# Substitutions in a nanobody against 2-deoxy-D-gluconate 3-dehydrogenase

Target, 2-deoxy-D-gluconate 3-dehydrogenase: MVPRRRGKIINFCSLLTFQGGLTVPAYAAAKGALGQLTKALSNEWSSANVQVNGIVPGYIATDMNERLLADPVRLRQISERIPAGRWGAPRDFAGPAVFLASAASQYVCGELLVVDGGWMGR

Starting nanobody (the binder, numbered sequentially along its chain): QVQLVETGGGLVQPGGSLRLSCTASGFDFEYNPMTWYRQAPGKQRELVAVILFSNTLTNYTDSVRGRFTISRDNTKNMVYLQMNSLKPEDTAVYYCNVPTNNSWGQGTQVTVSS

Predicted starting complex, target first:
């Protein structure tokens, strides 16, 4: 009996998967590559019942944002551009992660799900 | 509707202390950074202190570093500015601000008379 493969892979991407950023070209290139890898692995593994997707988070309210303390102009520019009117909380990603990890997403293949409070919106 | 109300200003002698409070409403306070600004007569409004999402993530303009402490209470939607070792050059109207919508209150006057 040939074993059937089952799996969910969720790559944690960045806004820099789609946007180049400023002062971080190597990081932006790596995150762009992760977006393409998500799609490539989905192409290779979807027929084996392995769904490969990614989450693209916006600006999240974590200690990782320490650099913005030294740049209040940038902090203001970021904050005022989030349509949701707040930074992201870790809890904002629980539902998206459960959805992408569950049977509810069996036809979601190679998708980069943007969870950013509307930041990337035009 | 975003509202910011500053209180706690007053007249104090040099070397004295004051604690300013800012009550915030109408937005998701916990997931927004907060700032204090001040404006002295005839001068432009200047940044005093910034606080991100916790009391460990703070910064200050150089002229107040070591004397002023910004803090927040996310359960009460309050931002505070503890001002110690006050100097006459600290005399200004103090404003709290949420960068997300650039809202300002009426401010609170701090006067340090020599």
């Amino acid at each position: 009996m040939v074993p059937r493969r089952r799996g969910k892979i969720i790559n944690f991407c960045s806004l820099l998967t789609f946007q180049g950023g400023l002062t971080v070209p190597a990081y932006a290139a790596a995150k762009g590559a992760l977006g393409q890898l998500t799609k490539a692995l989905s192409n290779e593994w979807s027929s084996a019942n392995v769904q490969v997707n990614g989450i693209v988070p916006g600006y999240i309210a974590t200690d990782m944002n320490e650099r913005l303390l030294a740049d209040p102009v940038r902090l203001r520019q970021i904050s005022e551009r989030i349509p949701a009117g707040r930074w992201g909380a870790p809890r904002d990603f629980a539902g998206p992660a459960v959805f992408l990890a569950s049977a509810a997403s069996q036809y979601v293949c190679g998708e980069l799900l943007v969870v950013d409070g509307g930041w990337m919106g035009r | 509707q975003v509202q910011l109300v500053e209180t706690g200003g007053g007249l104090v002698q040099p070397g004295g202390s004051l604690r300013l409070s800012c009550t915030a409403s109408g937005f998701d306070f916990e997931y927004n950074p907060m700032t204090w600004y001040r404006q002295a007569p005839g001068k432009q409004r200047e940044l005093v202190a910034v606080i991100l999402f916790s009391n460990t993530l703070t910064n200050y303009t150089d002229s107040v570093r070591g004397r002023f402490t910004i803090s927040r209470d996310n359960t009460k939607n309050m931002v505070y500015l503890q001002m110690n070792s006050l100097k006459p050059e600290d005399t200004a109207v103090y404003y709290c601000n949420v960068p997300t919508n650039n809202s300002w209150g009426q401010g609170t006057q701090v006067t340090v008379s020599s």

All structures and binding effects here are computed, presumably reasonable estimates rather than measurements.

## Design 1

Would Tyr31Gln with Pro33Ile, both in CDR1, likely compromise the binder's hold?

Prediction: Yes, severely. Tyr31 lies against the target's Ala61, Arg86, Ala89 and Arg91, hydrogen-bonding to Arg91 and, backbone to backbone, to Trp87. Pro33 touches target Leu75. The variant has no reliable placement, perhaps from losing the aromatic ring, proline's rigidity, or both.

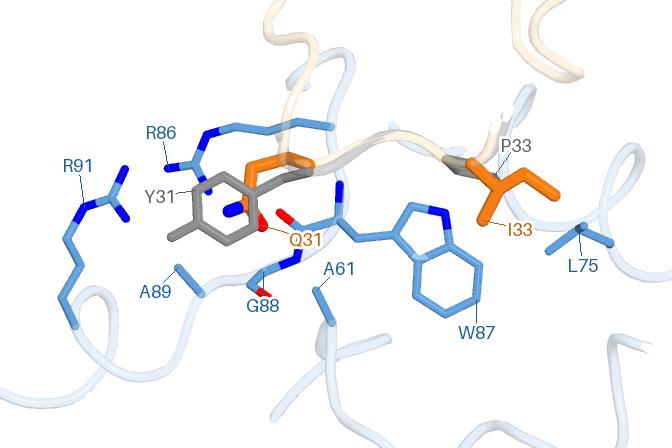
Tyr31Gln and Pro33Ile laid onto the earlier pose near Leu75, Arg86 and Arg91, with old side chains gray, new ones orange and target residues blue. These views use one predicted model apiece and draw its polar contacts as dashes; only those that persist from model to model count as bonds in the text.

## Design 2

Do Pro33Asp in CDR1 and Leu52Ile and Phe53Tyr in CDR2 strengthen or weaken the complex?

Prediction: They weaken it greatly, leaving its arrangement uncertain. Pro33 and Leu52 share target Leu75, Leu52 also reaches Leu69, and Phe53 meets Ala61 and Trp87. A charge or hydroxyl may suit this nonpolar surface poorly, but the three effects cannot be separated.

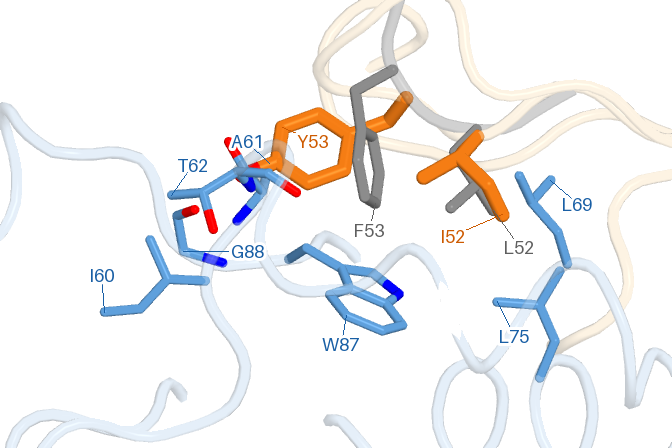
Phe53Tyr and Leu52Ile laid onto the earlier pose near target Ala61, Leu69, Leu75 and Trp87.

## Design 3

Any binding benefit from Asp28Glu in CDR1 with Leu52Val in CDR2?

Prediction: None; they are a major liability, and no dependable pose emerges. Glutamate keeps the charge but could misalign Asp28's salt bridge with target Arg86. Valine branches nearer the backbone than leucine and may fit awkwardly beside target Leu69 and Leu75.

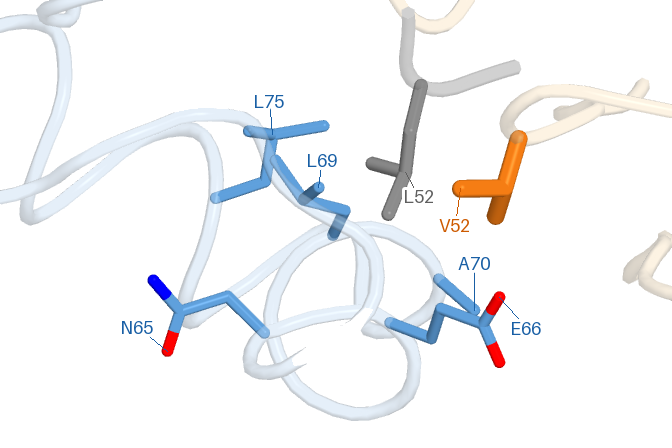
Leu52Val with target Asn65, Leu69 and Leu75.

## Design 4

Is the interaction likely to be reinforced by Leu57Ile in CDR2?

Prediction: No, likely undermined. Both side chains touch target Asp63 and Leu69. Binder Val50 replaces Asn59 in packing against Leu69, while binder Phe53 reaches target Thr62 and Ser54 hydrogen-bonds to Asp63. These contacts do not explain the decline.

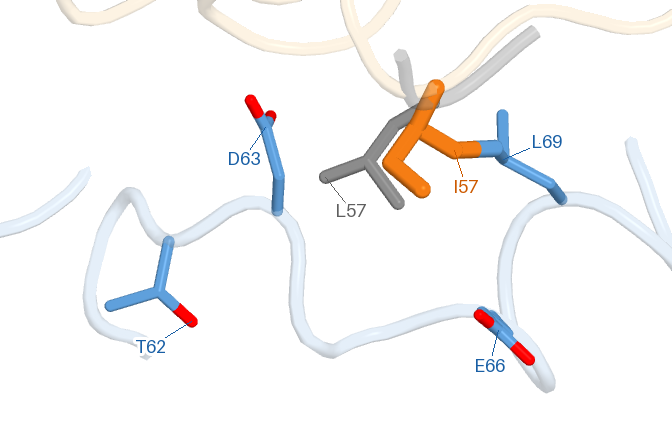
Leu57Ile with target Asp63 and Leu69.

## Design 5

Should I expect Leu52Gln in CDR2 to boost binding?

Prediction: No, expect a steep decline, with no trustworthy pose. Glutamine keeps much of leucine's bulk but brings a polar amide toward target Leu69 and Leu75, where it may lack hydrogen-bond partners.

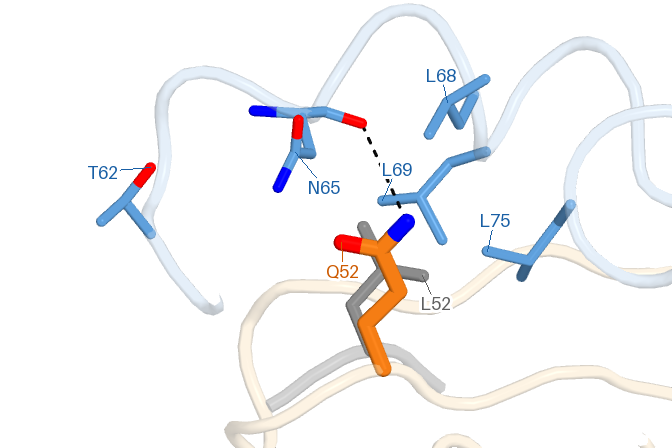
Leu52Gln with target Asn65, Leu69 and Leu75.

## Design 6

Would Tyr31Lys in CDR1 likely loosen the binder's hold?

Prediction: Yes, drastically, and the binder cannot be placed reliably. Lysine removes the ring lying against target Arg86 and Arg91 and adds a positive charge that they probably repel.

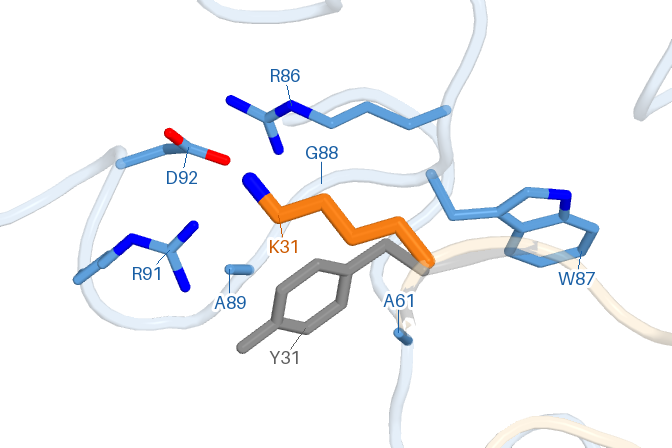
Tyr31Lys laid onto the earlier pose near target Arg86, Trp87 and Arg91.

## Design 7

Do Tyr31Trp in CDR1 and Asn102Arg in CDR3 strengthen or weaken the complex?

Prediction: They strengthen it. Trp31 gives up tyrosine's contacts with target Arg91, keeps the others, and extends its larger ring to Pro90. Position 102 trades a hydrogen bond to target Arg76 for a salt bridge with Glu80. Binder Pro33 and Pro99 also reach target Ser79, and Leu52 reaches Asn65. Either substitution could drive the gain, and both carry forward in the best design so far.

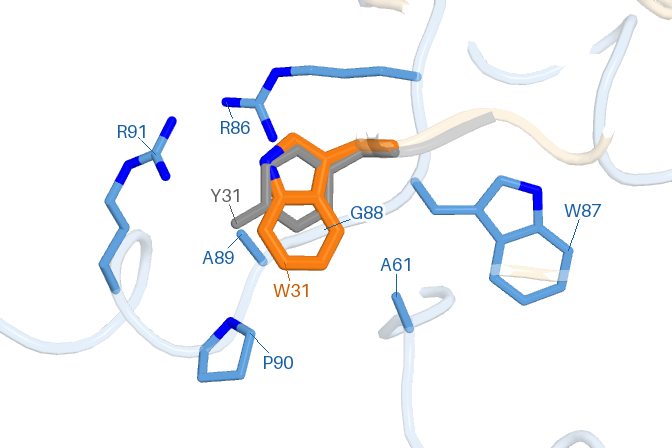
Tyr31Trp with target Ala61, Arg86, Ala89 and Pro90.

## Design 8

Any binding benefit from Pro33Ala, Phe53Tyr and Arg102His, one in each CDR?

Prediction: None; they do great harm and leave the pose unresolved. Alanine offers less surface to target Leu75 and Ser79, tyrosine adds a hydroxyl near Ala61 and Trp87, and shorter, mostly neutral histidine is a poor salt-bridge partner for Glu80. Any could be responsible.

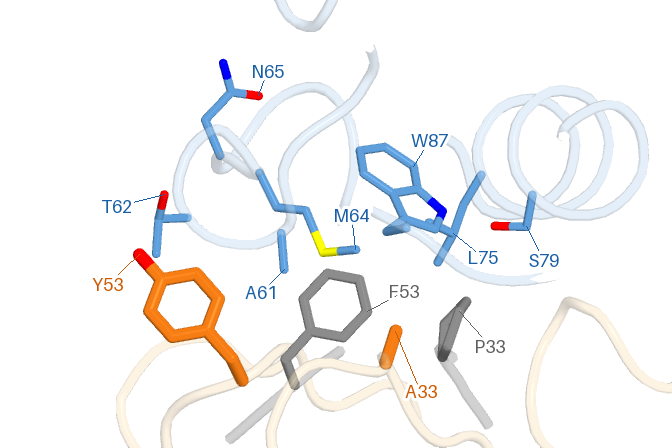
Phe53Tyr and Pro33Ala with target Ala61, Leu75, Ser79 and Trp87.

## Design 9

Is the interaction likely to be reinforced by Asp28Gly in CDR1?

Prediction: No, likely undermined. Aspartate pairs with target Arg86, which glycine merely grazes, and binder Leu52 loses target Asn65. The missing salt bridge is the probable cause.

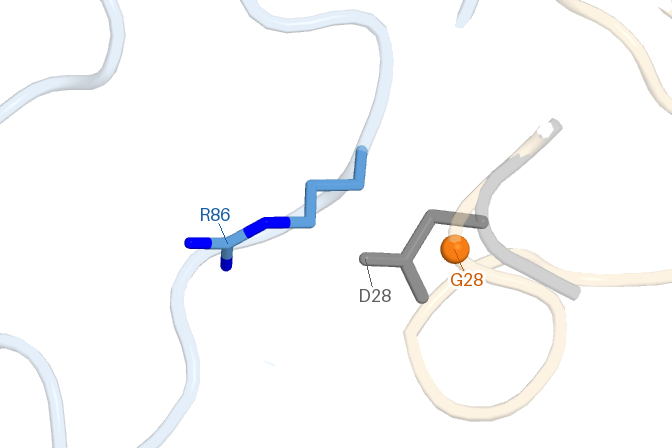
Asp28Gly with target Arg86.

## Design 10

Should I expect Asn55Asp in CDR2, with Pro99Val and Thr100Lys in CDR3, to boost binding?

Prediction: Yes, a boost is likely. Thr100 only brushes target Ser79, Glu80 and Gly85, whereas the longer lysine rests against the first two and hydrogen-bonds to the Gly85 backbone. Its charge plausibly suits Glu80. Val99 gains target Leu75 and still touches Arg76, but loses proline's backbone hydrogen bond to Arg76 and its contacts with Ser79 and Glu80. Position 55 has no lasting target contact either way.

Elsewhere, binder Pro33 shifts from target Ser79 to Trp87, Leu57 eases off Leu69, and Asn97 loses a hydrogen bond to Arg76. The three substitutions share the credit and join the best design so far.

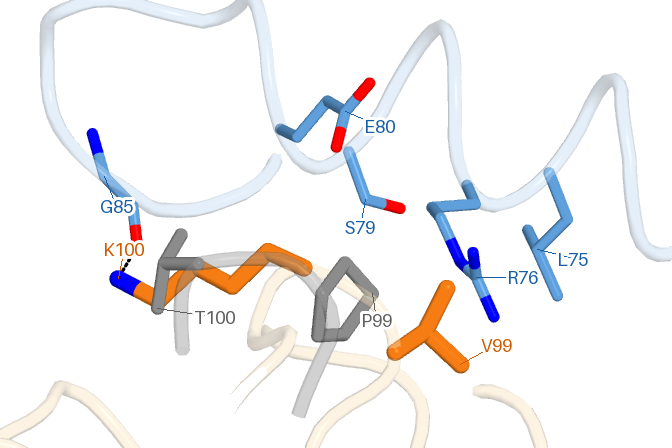
Pro99Val and Thr100Lys with target Leu75, Arg76, Ser79, Glu80 and Gly85.

## Design 11

Would Trp31Lys in CDR1 likely compromise the binder's hold?

Prediction: Yes, severely. In the best design so far, Trp31 covers target Ala61, Arg86, Ala89, Pro90 and Arg91. Lysine retains only Arg86, Ala89 and the backbone bond to Trp87, and its charge sits near Arg91. Lost packing and repulsion probably add up.

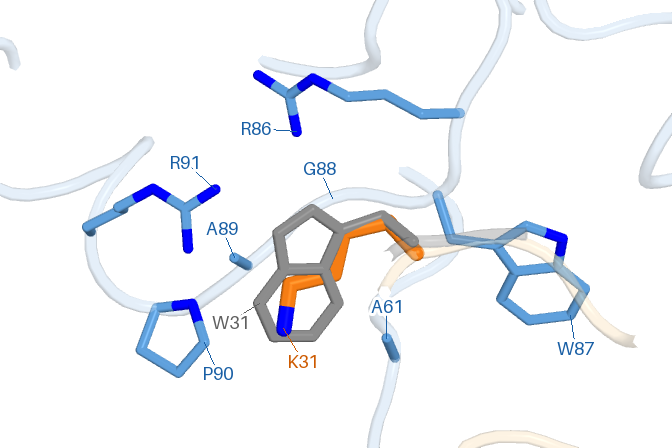
Trp31Lys with target Arg86, Ala89 and Arg91.

## Design 12

Does Trp31Thr in CDR1 strengthen or weaken the complex?

Prediction: It weakens it. Threonine touches target Trp87 and keeps the backbone bond, but leaves the surface the ring covered. A new salt bridge from binder Glu30 to target Arg91 apparently cannot make up the loss.

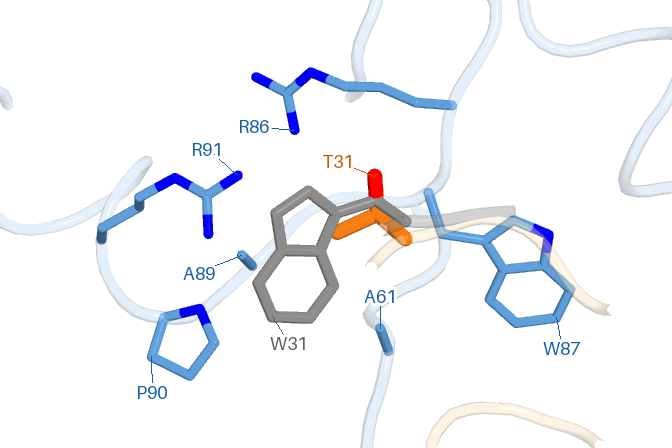
Trp31Thr with target Arg86, Trp87 and Arg91.

## Design 13

Any binding benefit from Asn32Gly in CDR1?

Prediction: None; it is a serious liability, with no credible pose. Asn32 hydrogen-bonds to the backbone of target Gly85. Glycine removes the side chain and adds flexibility, which may unsettle its neighbours in the loop too.

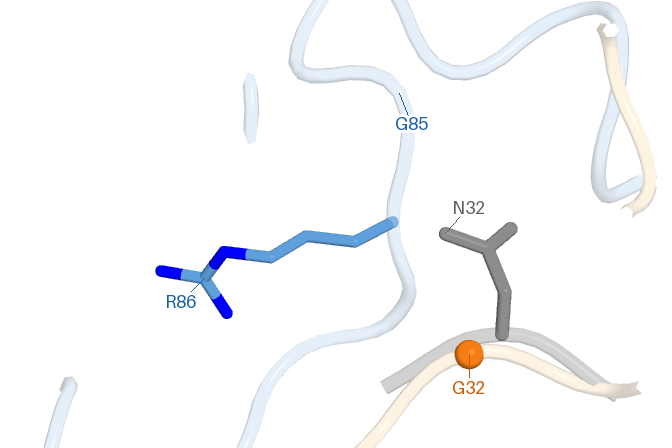
Asn32Gly with target Gly85 and Arg86.

## Design 14

Is the interaction likely to be reinforced by Trp31Leu in CDR1 with Leu57Asp and Asn59Phe in CDR2?

Prediction: No, likely undermined. Leu31 keeps target Arg86, Ala89 and the Trp87 backbone bond but loses Ala61, Pro90 and Arg91. Position 57, previously grazing target Leu69, now sets a negative charge against Asp63. Phe59 touches target Leu69 and Ala70 but forfeits asparagine's hydrogen bond to the Leu69 backbone. Each could contribute.

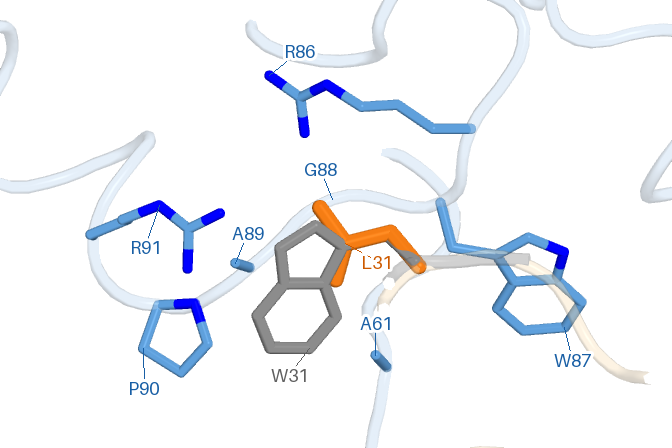
Trp31Leu with target Ala61, Arg86, Ala89 and Pro90.

## Design 15

Should I expect Leu52Gly in CDR2 to boost binding?

Prediction: Yes, a boost is likely. Leucine rests on target Leu69 and Leu75, while glycine only skims Met64 and Leu69. Yet binder Pro33 and Leu57 now meet target Met64, and Val50 meets Leu69, although Pro33 loses Trp87 and Asn59 loses its hydrogen bond to Leu69.

Removing the side chain seems to make room for Met64. Isoleucine, valine and glutamine would all still occupy that space. Gly52 joins the best design so far.

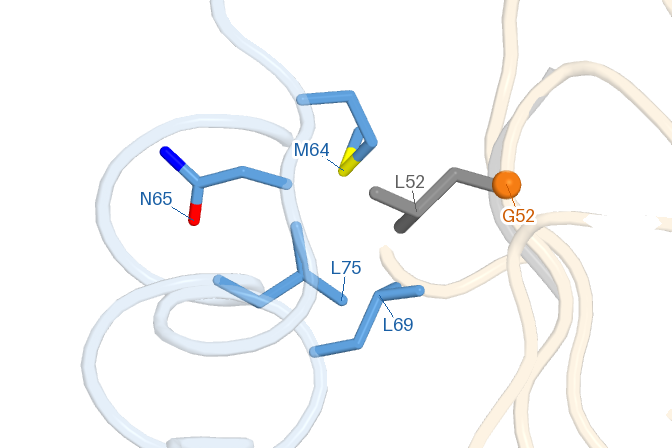
Leu52Gly with target Met64, Leu69 and Leu75.

## Design 16

Would Leu57Ile and Asn59Gln in CDR2, with Val99Gly in CDR3, likely compromise the binder's hold?

Prediction: Yes, greatly, and no reliable arrangement is found. Leu57 lies against target Met64, Asn65 and Leu69, Asn59 against Leu69 and Ala70, and Val99 against Leu75 and Arg76. Reshaping two side chains and removing the third may disturb both patches. Leu57Ile alone also hurts in Design 4, but its share here is unknown.

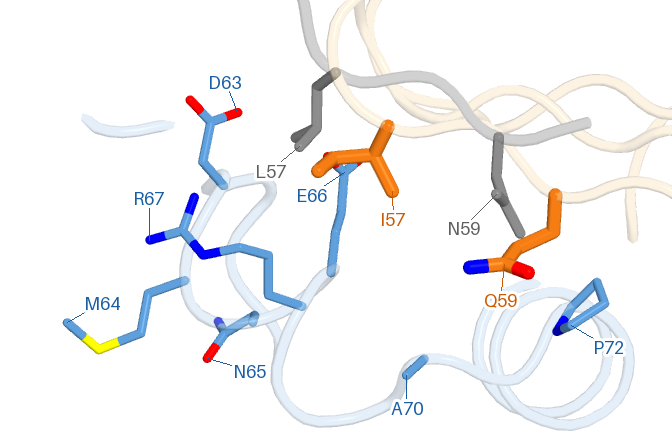
Leu57Ile and Asn59Gln with target Met64, Asn65 and Ala70.

## The resulting binder

Design 15 is the best overall, combining Tyr31Trp, Leu52Gly, Asn55Asp, Pro99Val, Thr100Lys and Asn102Arg. It has a confidently modelled interface and is predicted to bind far better than the starting nanobody.

Its sequence: QVQLVETGGGLVQPGGSLRLSCTASGFDFEWNPMTWYRQAPGKQRELVAVIGFSDTLTNYTDSVRGRFTISRDNTKNMVYLQMNSLKPEDTAVYYCNVVKNRSWGQGTQVTVSS

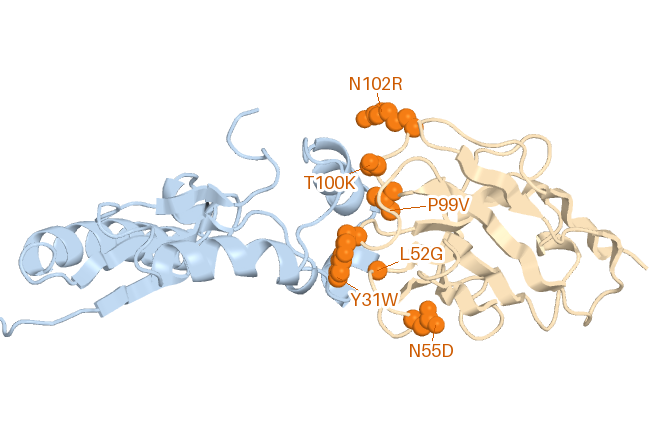
The final complex, with the target pale blue, the binder pale orange and side chains that differ from the start as orange spheres.

## What this target wants

In CDR1, the predictions favor a large aromatic at 31 over target Ala61, Arg86, Ala89 and Pro90, with its backbone bonded to Trp87. They also favor Asp28 paired with target Arg86 and Asn32 bonded to the Gly85 backbone.

For the target's nonpolar surface at Met64, Leu69, Leu75 and Trp87, they favor glycine at 52, with binder Pro33, Val50, Phe53, Leu57 and Asn59 making the contacts. Pro33 and Phe53 are changed only in combinations, so their individual importance is uncertain.

In CDR3, the favored set is Val99 against target Leu75 and Arg76, with long, positive side chains at 100 and 102 near Glu80, even though Arg102 also approaches the like-charged Arg76.

The predictions argue against lysine or smaller nonaromatic residues at 31, glycine at 28 or 32, glutamine at 52 and isoleucine at 57. Less certainly, they discourage a negative charge at 57 beside target Asp63.